The target is YwqK, the antitoxin of a Runella YwqJK toxin-antitoxin module: MLIFVGLLGCQPAQISIPDKVIEVAKNDSAFRFQNGLLLYKNEPFSGYILVRFPSQKIHSKEGYWQGRAEGIHRKWYENGQLAEQRTYHSNHKNGLHKGWWPNGIPKFDYRFSEDVATGTHHEWFENGQMYSLSTYNNEGQPEGKQQMWYVDGQIKANYVIQNGRRFGLLGAKGCMGENERETTSIKI

The starting binder is an 89-residue helical minibinder: SDEEAFFRFVERMLRHSDGDGLRRLGRALLHFMFDHARGDDDDLDRALIRFQSARARFRGDSDDDDDNRAFRRAIRSLAQALRAALQSQ

Backbone model:
Amino acid sequence: MLIFVGLLGCQPAQISIPDKVIEVAKNDSAFRFQNGLLLYKNEPFSGYILVRFPSQKIHSKEGYWQGRAEGIHRKWYENGQLAEQRTYHSNHKNGLHKGWWPNGIPKFDYRFSEDVATGTHHEWFENGQMYSLSTYNNEGQPEGKQQMWYVDGQIKANYVIQNGRRFGLLGAKGCMGENERETTSIKI
Amino acid sequence: SDEEAFFRFVERMLRHSDGDGLRRLGRALLHFMFDHARGDDDDLDRALIRFQSARARFRGDSDDDDDNRAFRRAIRSLAQALRAALQSQ
Repeated sequence: MLIFVGLLGCQPAQISIPDKVIEVAKNDSAFRFQNGLLLYKNEPFSGYILVRFPSQKIHSKEGYWQGRAEGIHRKWYENGQLAEQRTYHSNHKNGLHKGWWPNGIPKFDYRFSEDVATGTHHEWFENGQMYSLSTYNNEGQPEGKQQMWYVDGQIKANYVIQNGRRFGLLGAKGCMGENERETTSIKI
Repeated sequence: SDEEAFFRFVERMLRHSDGDGLRRLGRALLHFMFDHARGDDDDLDRALIRFQSARARFRGDSDDDDDNRAFRRAIRSLAQALRAALQSQ
């Protein structure tokens, strides 16, 4: 007698990470990685791992299920601002991966399926202006619109990739020195 | 030259960076490429596309992973193709 209540529309089983939170600095010798699994006292760990700055402010909180990275992983700057929020499923990047500058301005916005980039990825300068837009197909290959900007918002690159070929300008005003740049000292 | 200094910087950072450091290096390389490269160059375009594909797969959490090693190779290959393209201009 086999019961498959979860076959209603083929929904995956829900994973619920236990509320167990372990600080790494106080339990360093109890943790180890083996064959891609996080072990706690020699058993695959389920729960959250917490790391703090020396100031005791939270540095990171990362979830695990049966030794594999799972759910939402967060990192903070020491000033308390959220620095990264990433989503994992069974050790793989899966879903939204976002980052922020220390002042709270968006830094990046990525999307993944099983570690493979998909959709449109964005990156921003610390002043809030976008500096990169990259588009990927579901195979993780660059496909479609690709754009980059200078820190003042002028276009730097605007091209399209189709079937492994690039179409369009390599860069805006790519001929003369009118687009003078401080490019060797980029803070990204 | 500024270009030669940049390529020495790329090699130094490849030896000393991982994770987010490699991602930042890749962005700096793209930024430099679009500031300096002119015209069409098939070798550079192929290197660019391979670089973007490798970047998409890059996890940054282990140097032993095939995708992470591929990203390091892609950065070096793009830098080499760019250097050659700039020297032929």

The binder's second and third helices lie across the target's strands and adjoining loops. There the target offers nonpolar and aromatic surface, including M148, Y159 and I161, alongside charged residues such as E123, K156 and R166. All structures and binding effects here are predicted; no binder was made or assayed.

The first design carries A28→P, at a helix 2 position with no lasting target contact. It is predicted to bind worse than the start, which remains the current lead. Proline meets target I186 and the binder shifts, plausibly because proline distorts helices.

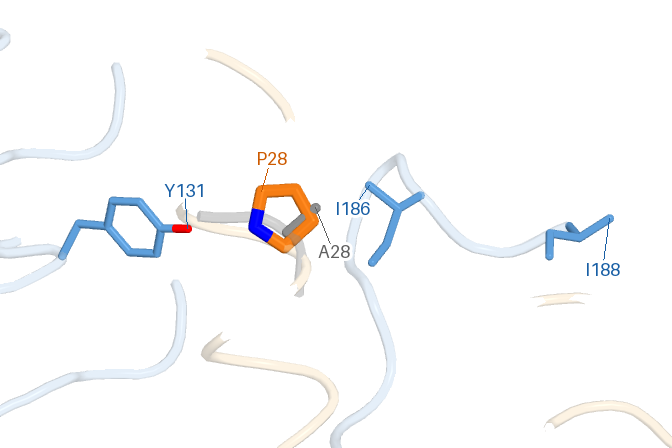
A28→P, with the old side chain gray, the new one orange, and target Y131, I186 and I188 blue. The close-ups each come from a single predicted structure, whose polar contacts are dashed; the text goes by what most predictions agree on, which may be fewer bonds.

In R38→I + L48→Y, a loop arginine that grazes target C175 and N179 changes along with a helix 3 leucine resting on target Y159. The pair is expected to reduce affinity. Y48 hydrogen-bonds to target Y159 and both new residues reach target R166, but binder L30, H31 and I49 lose packing contacts. Accommodating the larger ring may displace them.

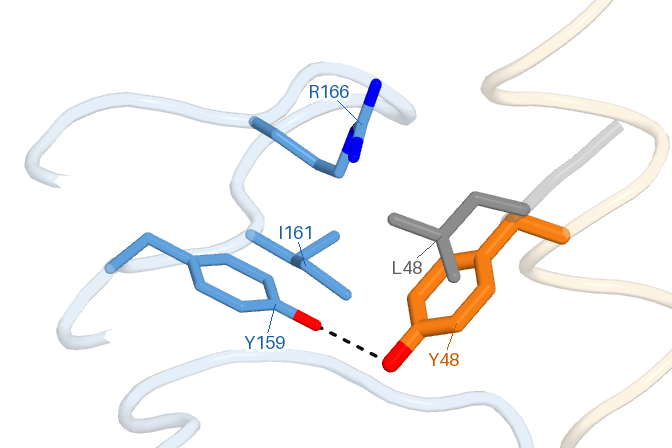
L48→Y beside target Y159, I161 and R166.

M33→K + D35→S alters helix 2, where M33 brushes target L170 and D35 forms a salt bridge with target K156. This design is predicted to bind far worse. It adopts a different pose, with K33 paired to target E123. Losing one charge pair and offering another may favor that rearrangement.

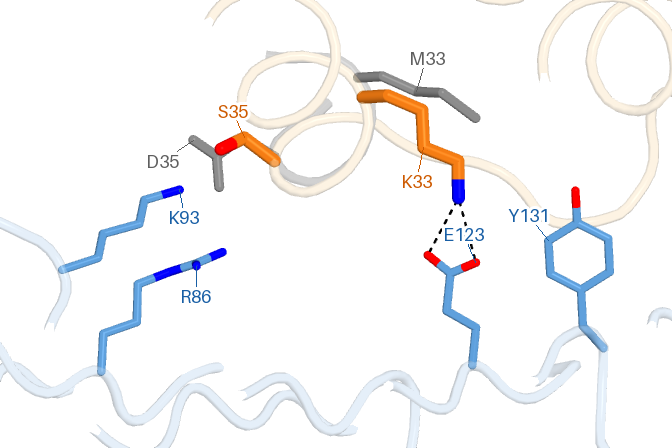
M33→K + D35→S near target R86, K93 and E123, with the old binder overlaid on the new pose.

G39→Y + D45→E + A56→L replaces a loop glycine skimming target L170, an aspartate paired with target R166, and an alanine against target Y136. Together the swaps are predicted to weaken binding. The binder sits differently, L56 lying against target I161 and G164 and E45 finding no steady partner. The larger side chains may not fit the original arrangement.

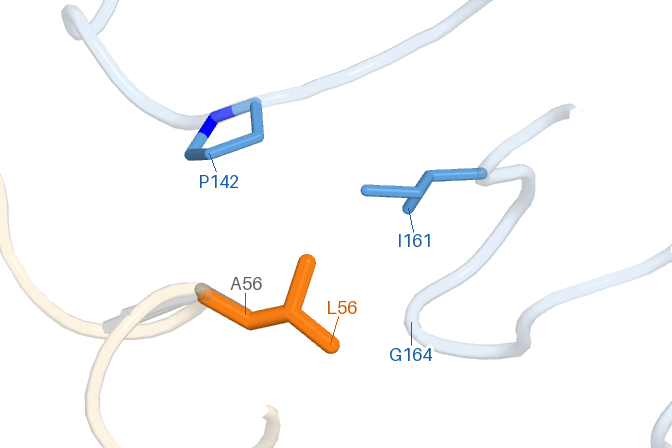
A56→L near target P142, I161 and G164, with the old binder overlaid on the new pose.

I49→T changes a helix 3 residue nestled against target I161, G164 and R165. Affinity is expected to fall sharply, and the binder cannot be placed reliably. Threonine is also branched, but smaller and polar, suggesting that this patch needs nonpolar bulk.

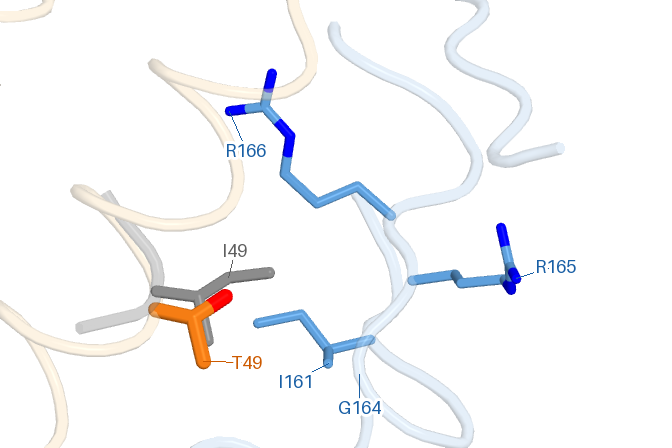
I49→T beside target I161, G164 and R165.

Q52→E puts a charge where glutamine touches target P142 and hydrogen-bonds to target Q146 and Y159. The design is predicted to bind worse. E52 keeps the proline contact but neither hydrogen bond, perhaps because glutamate lacks the amide's donor group.

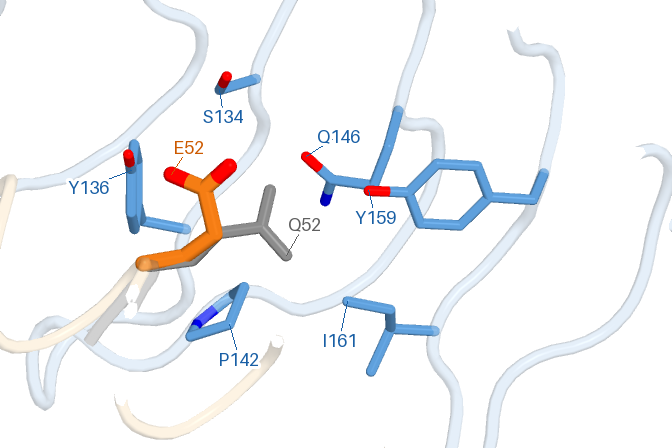
Q52→E among target P142, Q146 and Y159.

D20→E + F34→R + D35→W spans helix 2. D20 lies near the like-charged target E84, F34 contacts target M148, K156, A157, Y159 and L170, and D35 pairs with that same lysine. The combination is predicted to weaken binding greatly. No dependable pose emerges; charge on a largely nonpolar patch and the lost salt bridge could both contribute.

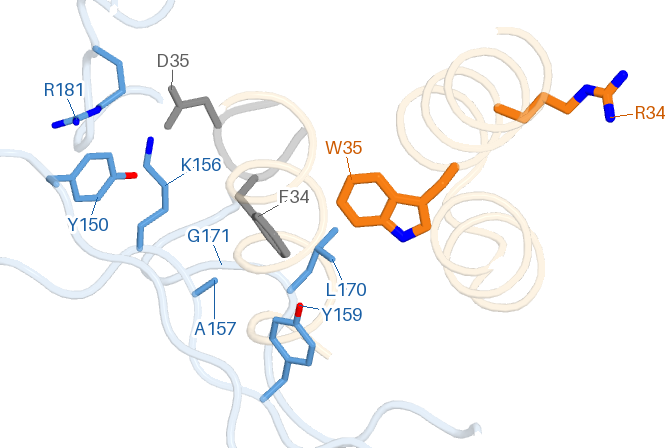
F34→R + D35→W overlaid on the earlier pose, near target K156, A157 and Y159.

F34→I + D45→Q + R57→T removes the same ring, the charge facing target R166, and a glancing contact with target D115. This design is expected to bind much worse, and its placement is uncertain. Isoleucine's shape or the missing charge may be responsible.

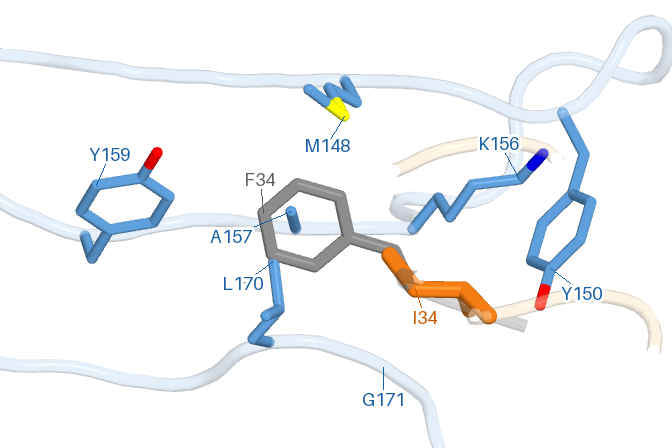
F34→I beside target M148, K156 and Y159.

In R24→I + L30→F, the original helix 2 residues skim target I188 and rest against target M148, respectively. Predicted affinity is about unchanged. F30 retains the methionine contact and I24 stays peripheral, so position 30 appears to accept either hydrophobic side chain.

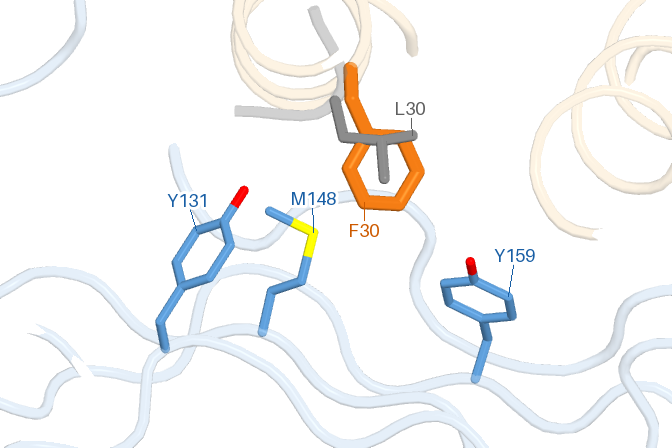
L30→F near target Y131, M148 and Y159.

D20→A + L30→M + F34→N changes the acid near target E84 and two residues covering target M148. The swaps are expected to reduce affinity severely, leaving no credible pose. A small polar asparagine probably replaces the ring poorly, although its effect is not isolated.

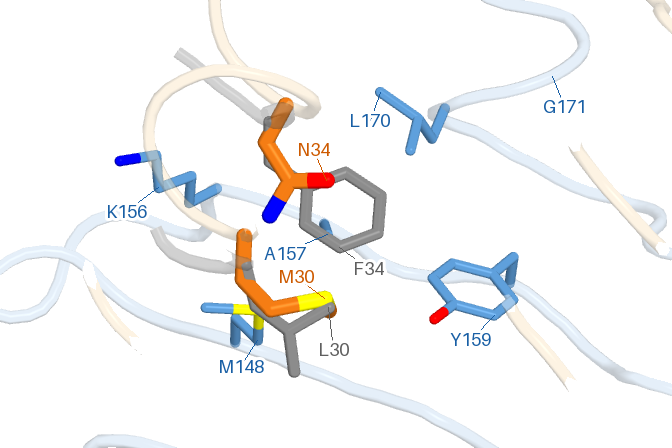
L30→M + F34→N near target M148, A157 and Y159.

D45→W + Q52→W replaces the helix 3 partners of target R166 and of target Q146 and Y159. Much weaker binding is predicted, with no well-defined complex. The tryptophans likely sacrifice polar pairings while crowding the interface.

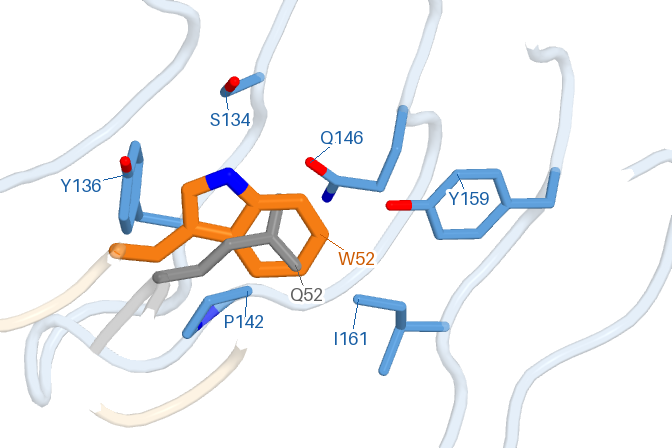
Q52→W among target P142, Q146 and Y159.

D20→E + F34→L lengthens the acid near target E84 and trims the side chain over target M148 and Y159. The design is predicted to bind better and becomes the current lead. E20 has no steady partner, while L34 keeps the ring's contacts except target Y159. The binder shifts, bringing its M33 against target L170 and its S53 into a hydrogen bond with the backbone of target G140. Relief of charge repulsion may help, but neither swap is tried alone.

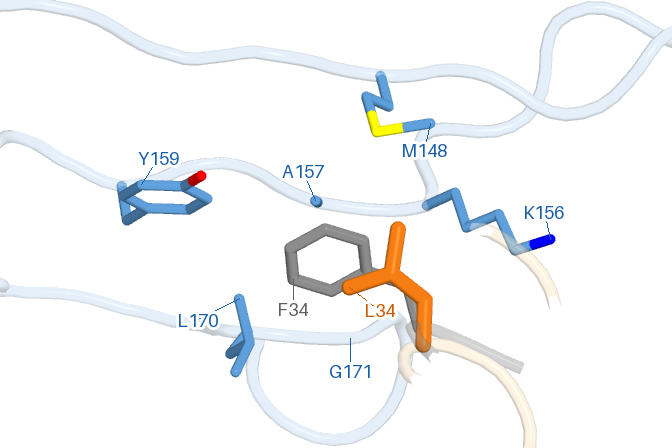
F34→L beside target M148, A157, Y159 and L170.

On this background comes L48→K + Q52→L + R59→V. L48 now only grazes target Y159 and L170, and Q52 touches target P142. Loop residue R59 lies against target Y110, hydrogen-bonds to target H121 and Y136, and pairs with target E123. The swaps are predicted to weaken binding drastically, and no pose is trustworthy. Losing the arginine's network is one plausible cause.

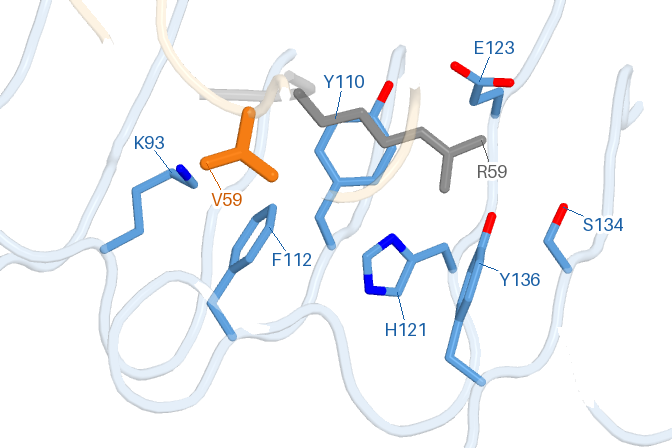
R59→V overlaid on the earlier pose, near target Y110, H121, E123 and Y136.

In R27→H + H31→N + R38→E, both original helix 2 residues lean on target Y131, H31 hydrogen-bonds to it and to target K156, and R38 has no steady contact. The set is expected to enhance affinity and is carried into the current lead. H27 hydrogen-bonds to target E123, N31 preserves the histidine's hydrogen bonds, and E38 meets target K173. Binder E20 and R23 also gain salt bridges to target K107 and E123, so improved charge pairing may underlie the gain.

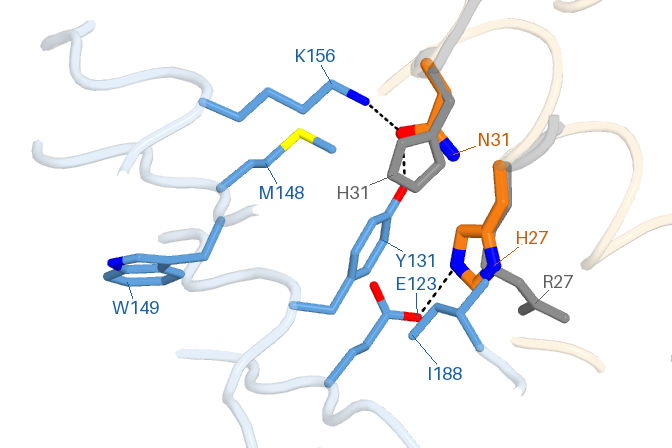
R27→H + H31→N near target E123, Y131 and K156.

L34→F restores the ring where leucine contacts target M148, K156, A157 and L170. This swap is predicted to strengthen binding and is kept. F34 reaches target Y159 in place of L170, suggesting that an aromatic ring fills the patch better. The earlier gain with leucine may therefore have come from E20, or depended on the surrounding residues.

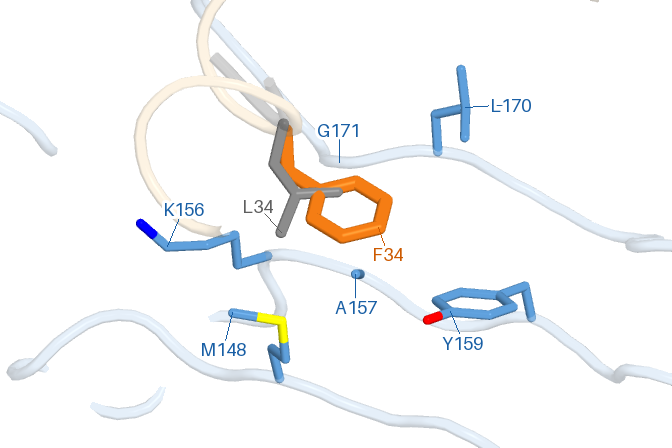
L34→F beside target M148, K156, A157 and Y159.

This design is the best overall, differing from the start by D20→E + R27→H + H31→N + R38→E, and is predicted to bind far better, with a confidently modelled interface: SDEEAFFRFVERMLRHSDGEGLRRLGHALLNFMFDHAEGDDDDLDRALIRFQSARARFRGDSDDDDDNRAFRRAIRSLAQALRAALQSQ

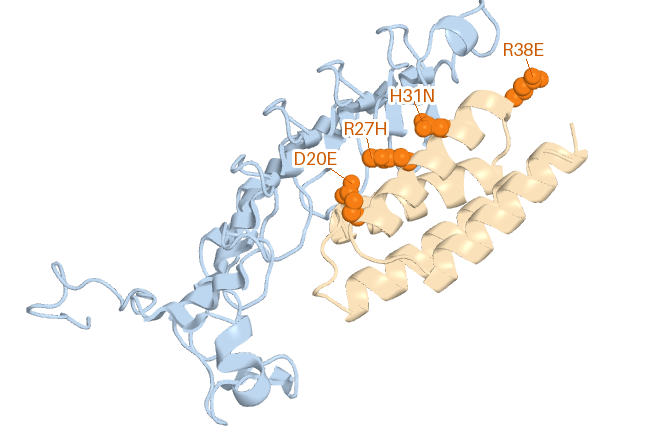
The final complex, with the target pale blue, the binder pale orange, and side chains that differ from the start as orange spheres.

Against this target, the predictions favor a nonpolar center: phenylalanine at binder position 34 over target M148 and Y159, isoleucine at 49 against target I161, and leucine or phenylalanine at 30. Around it they favor hydrogen-bonding side chains, with H27 and N31 beside target Y131 and glutamine rather than glutamate at 52. Complementary charges complete the best model: binder E20, D35 and D45 face target K107, K156 and R166, while binder R23, R55 and R59 converge on target E123. The predictions disfavor proline within helix 2 and a small polar residue at 49. Less certainly, because those swaps come in groups, they also disfavor polar or charged residues at 34 and loss of the charge pairs at 35, 45 and 59.